The target is an SMP-30/gluconolactonase/LRE family protein from Actinomycetes.

Target sequence: MWFTDPTYGLFQPGEGHPGEREYGGCHVFRLDPDGVLEAVATDLEQPNGLALSPDGAVLYVSDTSVISDRAGDGNHHVRRFAVVTGDDGRRRLTGGEVLHVCERGVVDGFRVDDAGRLWCSSEDAVLVLSPEGELLGRVPVPEVVANVCFGPDNAHGGQDLYVAASTSLYRIATRVRGAEPR

Starting minibinder: NELIKAFDAIAKKYPGSDSAQAKLLYLLIIDQMKEEGIDESKGSPELKKFLKKFEGIKIKDTSVLGDN

In silico complex, binder last:
Amino acid sequence: MWFTDPTYGLFQPGEGHPGEREYGGCHVFRLDPDGVLEAVATDLEQPNGLALSPDGAVLYVSDTSVISDRAGDGNHHVRRFAVVTGDDGRRRLTGGEVLHVCERGVVDGFRVDDAGRLWCSSEDAVLVLSPEGELLGRVPVPEVVANVCFGPDNAHGGQDLYVAASTSLYRIATRVRGAEPR
Amino acid sequence: NELIKAFDAIAKKYPGSDSAQAKLLYLLIIDQMKEEGIDESKGSPELKKFLKKFEGIKIKDTSVLGDN
Repeated sequence: MWFTDPTYGLFQPGEGHPGEREYGGCHVFRLDPDGVLEAVATDLEQPNGLALSPDGAVLYVSDTSVISDRAGDGNHHVRRFAVVTGDDGRRRLTGGEVLHVCERGVVDGFRVDDAGRLWCSSEDAVLVLSPEGELLGRVPVPEVVANVCFGPDNAHGGQDLYVAASTSLYRIATRVRGAEPR
Repeated sequence: NELIKAFDAIAKKYPGSDSAQAKLLYLLIIDQMKEEGIDESKGSPELKKFLKKFEGIKIKDTSVLGDN
């Protein structure tokens, strides 16, 4: 199980919805089924959302310190970590390269689809990024998007994308499926 | 059954929350209940209260078929 500190909650791998912000250390943690807890990424300012790639080999973590910051020069991007298995059988993170997402409305909530694309919140759209951070497309939303998730299967061979925006919920039919939780 | 049990657990975790996550979970629950034909009367008082909290929220349908 992967989660961020000081953000709220423990998450199953692939569930990146911190519910609240706290002061203190800024890490990504792993909680193992046997109760072992380990800090696995420690170079983040305001880690927020996280999601695994479809094969579990990559963990994406949003750093949103710019949105909540008091200095205006914090991180405002998504970090990409390789998930590797250590000699003790425990999964750890390496890498942590920056994927530049957008210049404003940096991602609180995002999800990964089964092709590895990131579906990200922003101020006026859901942004679709490649696994390498290239902007592939936008789904315009006429209000600020706070979070997204994939819903149940639809009649088009995919899943609806659920979008929580400032005043409304959106149910967007797609031919895309979210990545399976790991 | 497992679906009702999962819905009850979600409602218990978010009893006073109106966060974006709680709203997404609301939409997921009502769509799953409709798809499975599940009556909310079989849920806990907490589930009923959670569903009542969001019952007036606007839900807008759109599509991006073949796009993303």

Nothing here rests on binding measurements; every structure and effect is predicted.

## Candidate 1

The E2R, K58P, K60H variant is predicted to outperform the starting design in binding. On the binder's strand, H60 keeps lysine's backbone pairing with target L169 and R171 and adds a hydrogen bond to S168. P58 preserves the backbone bond to target L169 and may stiffen the loop entering that strand, while R2 makes no lasting contact. Credit cannot be divided among the substitutions, and all enter the template, the best design so far.

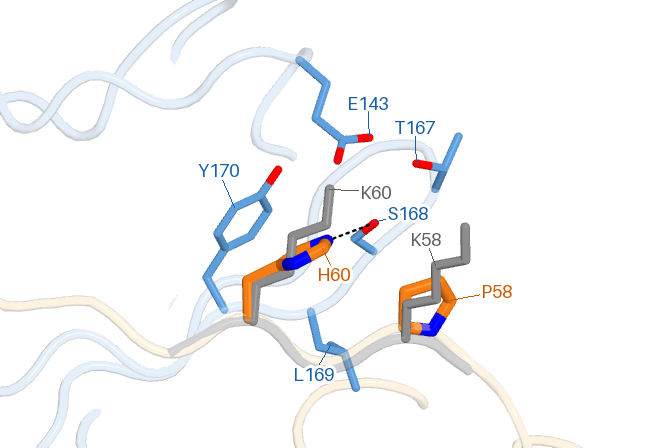
K60H and K58P beside target S168, L169 and Y170, with old side chains gray, new ones orange and target residues blue. Dashes in these pictures mark polar contacts in a single prediction; the discussion ignores those that don't recur across predictions.

## Candidate 2

Q21N, T62Y, V64L and D67S modify the template, and predicted affinity rises. Y62 retains the strand pairing and adds side-chain contact with target Y170 and I172, while the longer L64 reaches target W119. Fuller coverage of this hydrophobic surface plausibly helps. N21 still hydrogen-bonds to target N147, and S67 stays free. The binder also repositions, letting R2 form salt bridges with target D32 and D34. This becomes the template.

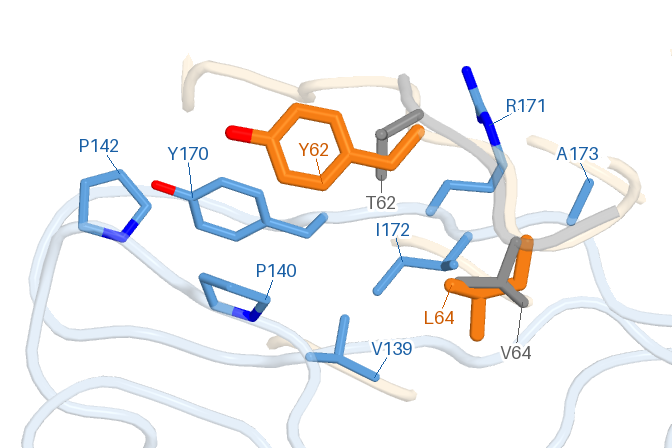
V64L and T62Y near target V139, Y170 and I172, with the old binder laid onto the new pose.

## Candidate 3

Next come F7H, L28F, Q32M and H60N, which together probably bind far more loosely than the template. H7 loses phenylalanine's contact with target L37. In the second helix, F28 gives up target L37 and V40, while M32 still meets P152. N60 preserves histidine's hydrogen bonds. The binder moves, bringing its D31 near target D160, so charge repulsion may compound the lost hydrophobic contact. The template is retained.

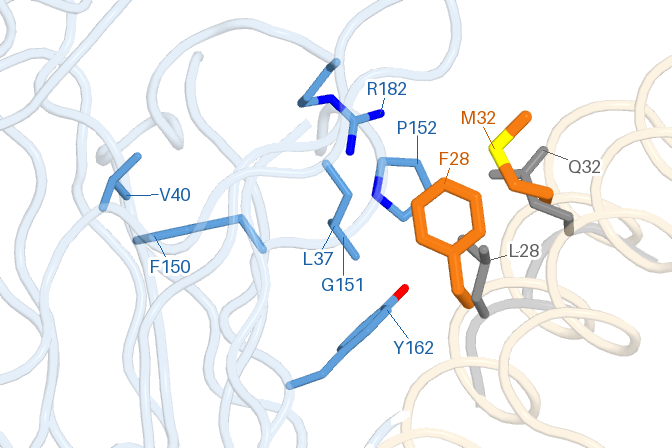
L28F and Q32M among target L37, V40, P152 and Y162.

## Candidate 4

Set against the template, the I59G, L64V, L65F variant has far inferior predicted binding. Glycine removes the side chain that lay against target L169 and probably makes the binder's strand floppier. V64 no longer reaches target W119. F65 keeps leucine's neighbors but loses the backbone hydrogen bond to target R175. With the binder also displaced, no single cause can be singled out.

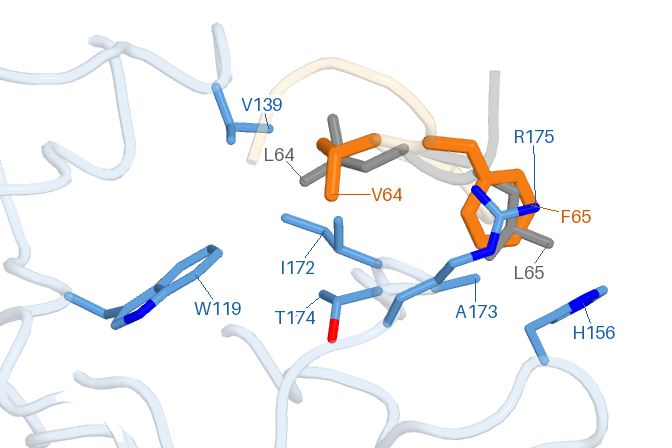
L64V and L65F near target W119, V139, H156 and R175.

## Candidate 5

For K23V, L27V and Y62E, we'd expect much weaker binding than the template's. No reliable complex emerges, so only the old contacts offer clues. K23 hydrogen-bonds to the backbone of target A165 and S166, which valine's side chain cannot do. L27 spans target Y162, L169 and R171, probably too wide a reach for valine. Y62E puts a charge where a ring covered target Y170 and I172.

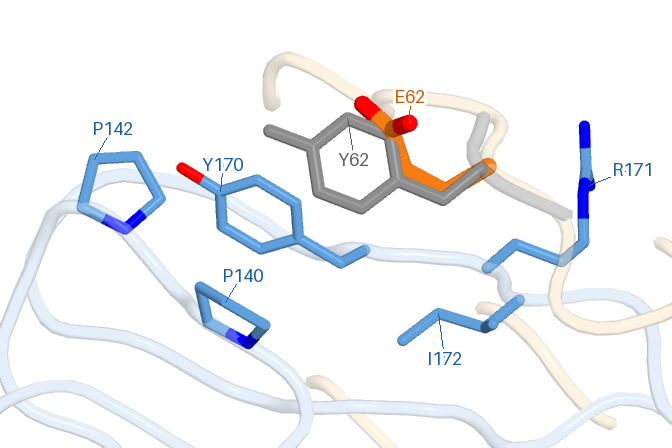
Y62E beside target Y170, R171 and I172.

## Candidate 6

If L3V, F7I and A9P are applied, binding is predicted to go down. All lie in the binder's first helix. V3 and I7 lose their predecessors' contact with target L37, and binder I10 leaves target A41. Position 9 touches the target in neither form, but proline lacks the amide hydrogen a helix needs and may distort this segment.

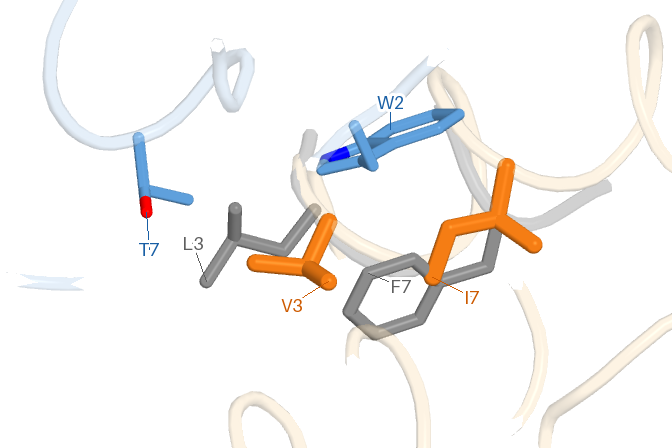
L3V and F7I with target W2 and T7, the old binder laid onto the new pose.

## Candidate 7

The A20K, H60I, D61Y variant underperforms the template by a wide margin in predicted binding. K20 extends beyond alanine's contact with target A146, gaining a hydrogen bond to N48 and a salt bridge to D108. However, I60 cannot hydrogen-bond to target S168, and Y61 replaces a salt bridge to target R171 with simple contact. The polar losses along the strand may outweigh the gains.

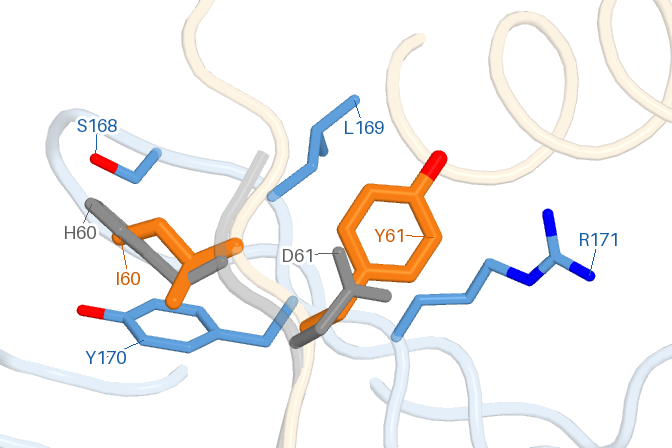
H60I and D61Y along target S168, L169, Y170 and R171.

## Candidate 8

With L27F, L28F and L64A, modelled affinity falls sharply. F27 keeps leucine's partners, but F28 loses target L37 and P152, and binder K23 and Q32 also shed contacts. The rings may be too bulky for this helix face. A64 has the opposite problem, leaving target W119, V139 and I172 uncovered and only grazing A173.

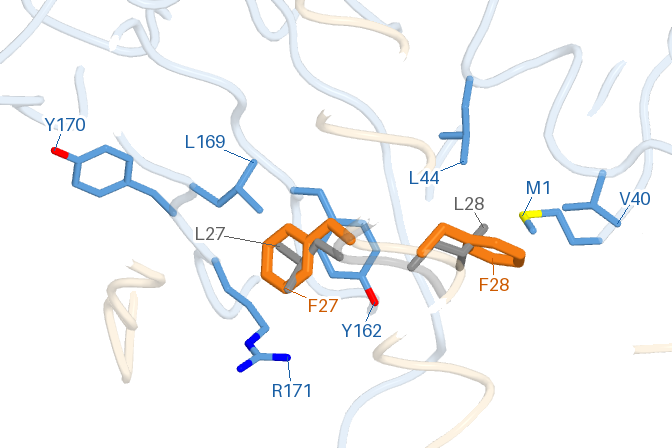
L28F and L27F near target V40, Y162, L169 and R171.

## Candidate 9

A20F, L27F, I59M and L65R together are probably far looser in binding than the template. F20 adds contact with target A164 and S166, F27 adds Y170, and M59 stays against L169. R65, however, abandons leucine's site among target H156, A173, T174 and R175, where a positive charge may be unwelcome. The binder resettles, and the extra aromatic contact does not rescue it.

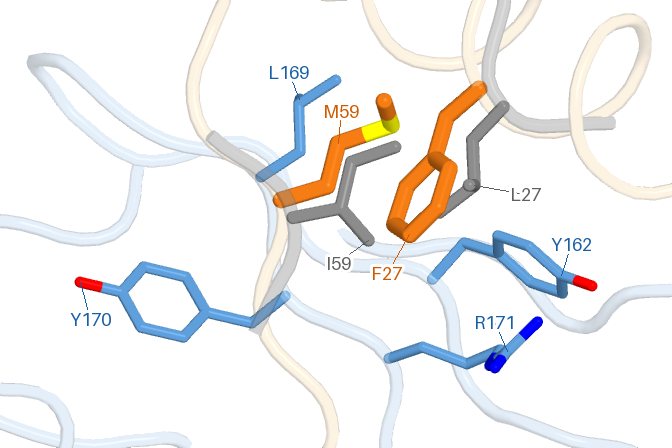
L27F and I59M beside target Y162, L169 and R171.

## Candidate 10

The R2Y, N21W, L27Y variant is compared with the template, and its predicted binding is greatly inferior. The model cannot place it with confidence. Tyrosine cannot reproduce R2's salt bridges, tryptophan is much larger than the asparagine that bonds to target N147, and Y27 brings a ring and hydroxyl into leucine's site. Crowding along the second helix is a plausible cause.

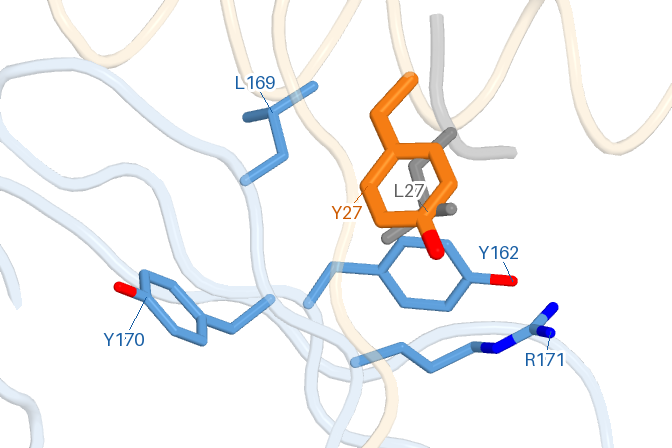
L27Y with target Y162, L169 and R171.

## Candidate 11

With R2E, K5E and H60K, we'd expect weaker binding than the template's. Positions 2 and 60 return to their starting residues. E2 forfeits the salt bridges to acidic target D32 and D34, and K60 keeps the backbone pairing but loses the hydrogen bond to target S168. Position 5 remains out of contact. Either reversion could contribute, as could the first helix's lost contacts with target L37 and A41.

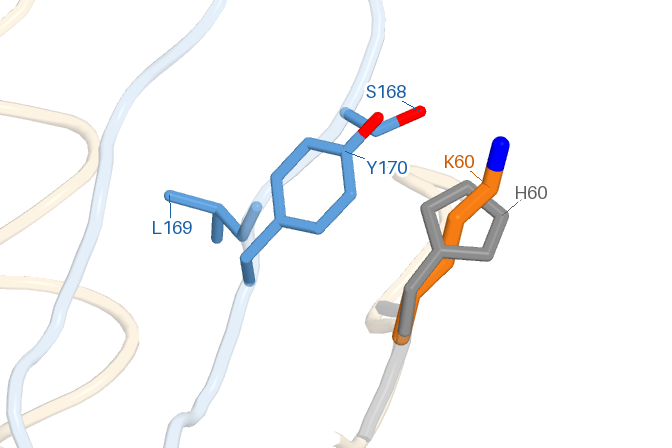
H60K beside target S168, L169 and Y170.

## Candidate 12

Apply D31Y, I57N and S63W, and predicted binding drops steeply, with no dependable arrangement of the complex. Template D31 both hydrogen-bonds to target Y162 and forms a salt bridge with R171, a combination tyrosine cannot supply. I57N makes a hydrophobic contact with target L169 polar, and S63W adds bulk where serine only skimmed I172 and A173. Losing D31 is a reasonable but unproven explanation.

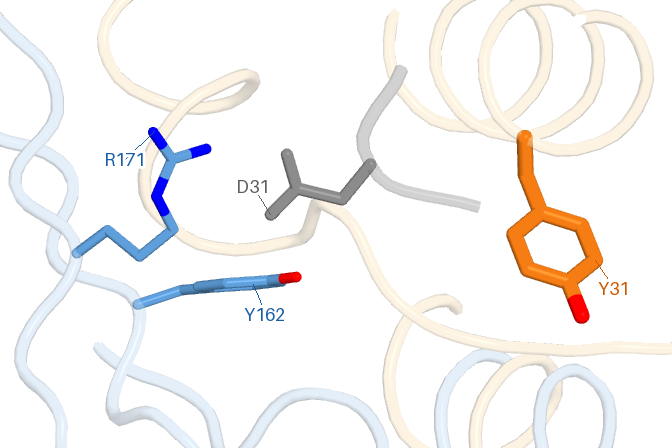
D31Y with target Y162 and R171, the variant laid onto the earlier design's pose.

## Candidate 13

The I59V, H60K, L65D variant is predicted to bind less well than the template. V59 still meets target L169 and also touches R171. K60 again lacks the hydrogen bond to target S168. D65, like arginine before it, vacates the site around target H156 and R175, suggesting that this position needs a hydrophobic side chain rather than either charge.

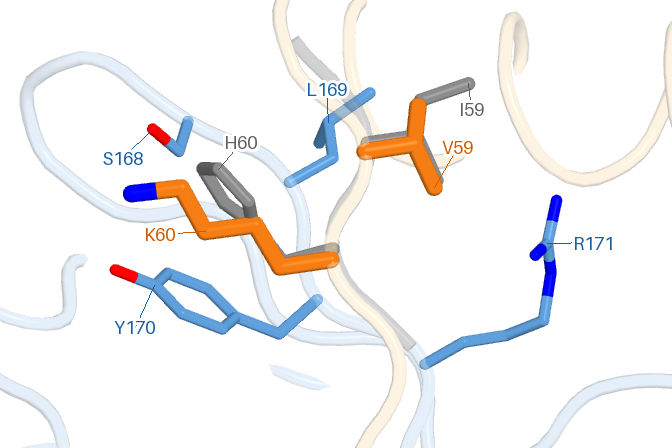
H60K and I59V along target S168, L169, Y170 and R171.

## Candidate 14

R2H, K13W, P58V and S63M alter the template, and predicted affinity falls a long way. H2 loses arginine's salt bridges, W13 loses lysine's contact with target E45, and binder F7 and I10 also disengage. V58 keeps the backbone bond to target L169, though without proline's rigidity, and M63 gains target H156. These contacts do not clearly account for so large a drop.

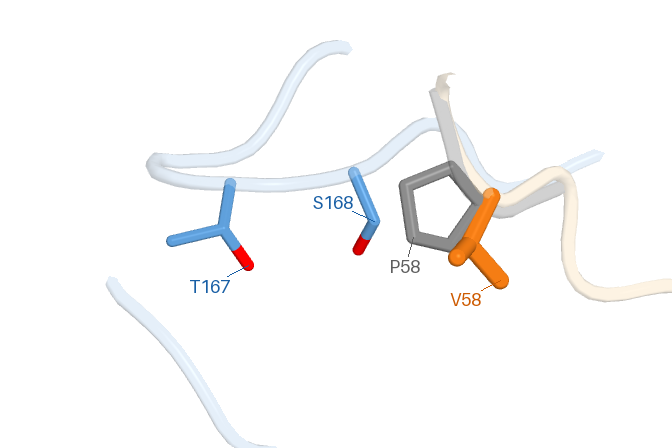
P58V near target T167 and S168.

## Candidate 15

The combination of R2V, K13H and L24D probably binds much more loosely than the template, and it yields no trustworthy docked structure. Template L24 is central, nestled against target N147 to C149 and Y162 to A164. Burying aspartate there would cost hydration and hydrophobic contact, making it the likeliest cause. The other substitutions replace the residues that met target D32, D34 and E45.

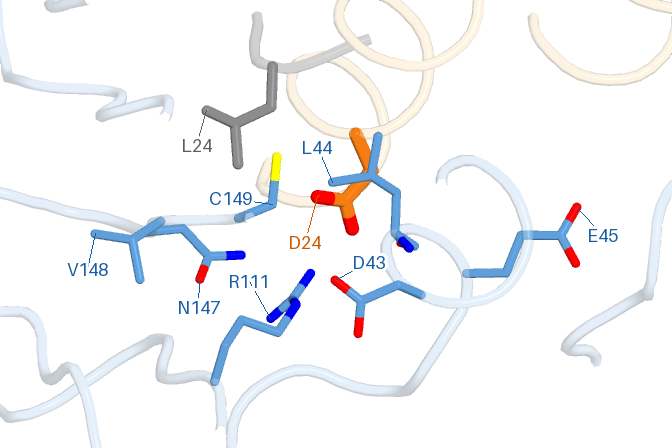
L24D near target N147, V148 and C149, the variant laid onto the earlier design's pose.

## Candidate 16

Against the template, the A6E, P15A, G66S variant shows superior predicted binding. E6 only brushes target F3, where alanine touched L37, and positions 15 and 66 remain out of contact. The binder settles differently, with F7 moving from target L37 to W2. R2's salt bridges disappear, so they seem dispensable. The contacts do not explain the gain, though altered loop flexibility might. This becomes the template.

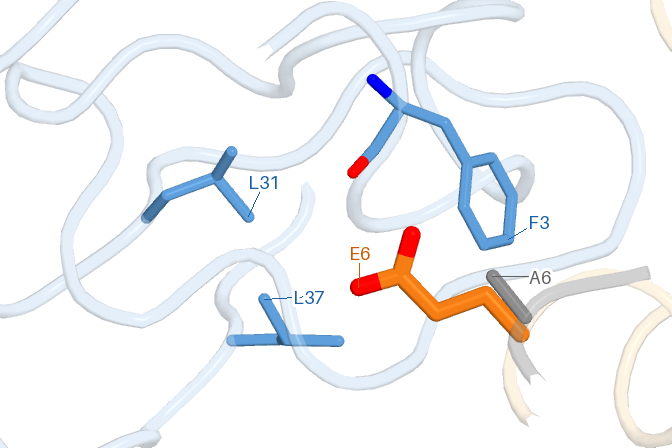
A6E with target F3, L31 and L37.

## Candidate 17

For E6F, F7Y, K13M and I57L, expected binding is weaker than the new template's. F6 loses the faint contact with target F3, and Y7 leaves target W2 despite adding only a hydroxyl. Position 13 is free either way. L57 keeps target L169 but loses S168. Small losses in both the first helix and the loop may add up.

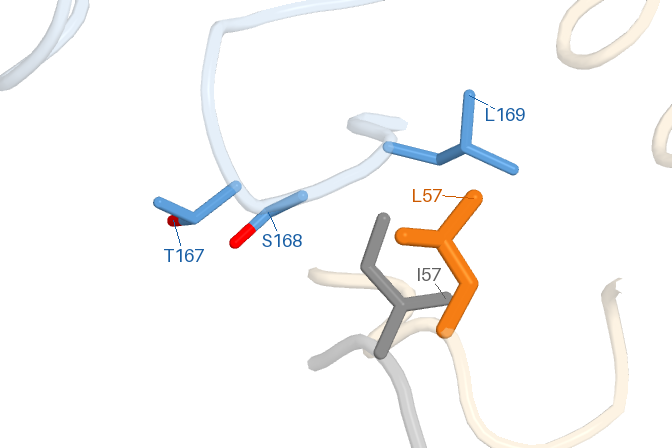
I57L beside target T167, S168 and L169.

## Candidate 18

If F7A, Y14L, Q32Y and I57M are applied, binding is predicted to go down substantially. A7 lacks the ring that met target W2, and Y32 loses glutamine's hydrogen bond and contact with that same tryptophan. M57 keeps isoleucine's partners, and position 14 remains off the interface. Releasing target W2 may explain the decline, which new backbone bonds from binder K23 do not offset.

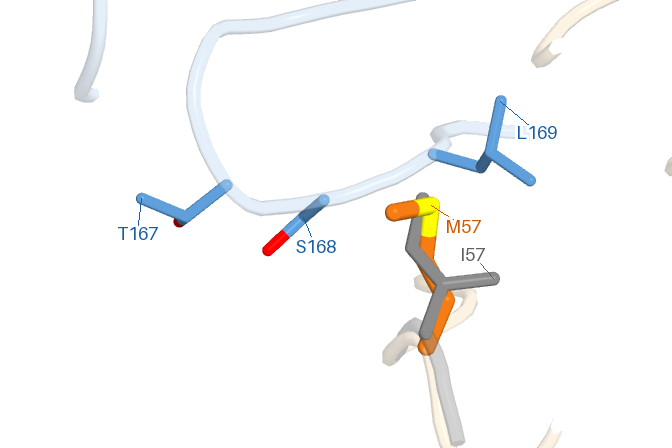
I57M beside target T167, S168 and L169.

## What the predictions favor

The best design is candidate 16, carrying E2R, A6E, P15A, Q21N, K58P, K60H, T62Y, V64L, G66S and D67S. Its interface is confidently modelled, and its predicted binding far exceeds the starting design's.

Final sequence: NRLIKEFDAIAKKYAGSDSANAKLLYLLIIDQMKEEGIDESKGSPELKKFLKKFEGIPIHDYSLLSSN

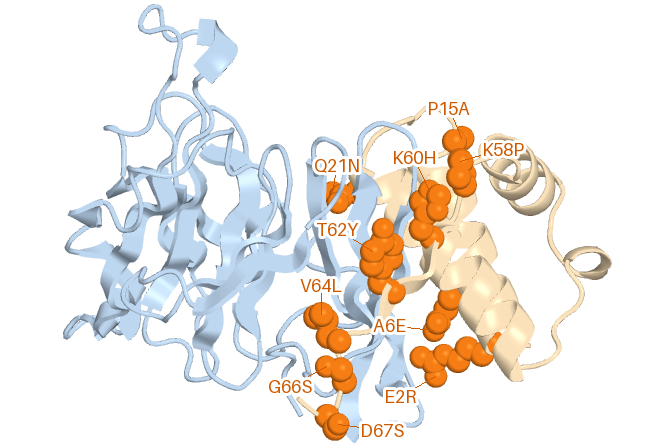
The final complex, with the target pale blue, the binder pale orange and side chains that differ from the start as orange spheres.

Every candidate combines substitutions, so preferences at single positions are inferences. The predictions favor a binder strand and flanking loops that pair with the backbone of target L169, R171 and A173. Along this segment they favor isoleucine at 57 and 59, proline at 58, histidine at 60 for target S168, and tyrosine at 62 over Y170 and I172. Leucine suits both 64, reaching target W119, and 65, beside target H156.

On the second helix, they favor leucines at 24, 27 and 28 around target Y162, with N21 bonding to target N147. Acidic binder residues D31 and D61 complement target R171. Binder F7 and Q32 engage target W2 in the final model, although the first helix changes partners between models and its contacts are less certain.

The predictions disfavor charge at binder positions 24, 62 and 65, aromatic bulk at 27 and 28, smaller side chains at 27, 59 and 64, proline within the first helix, and loss of the acids that face target R171.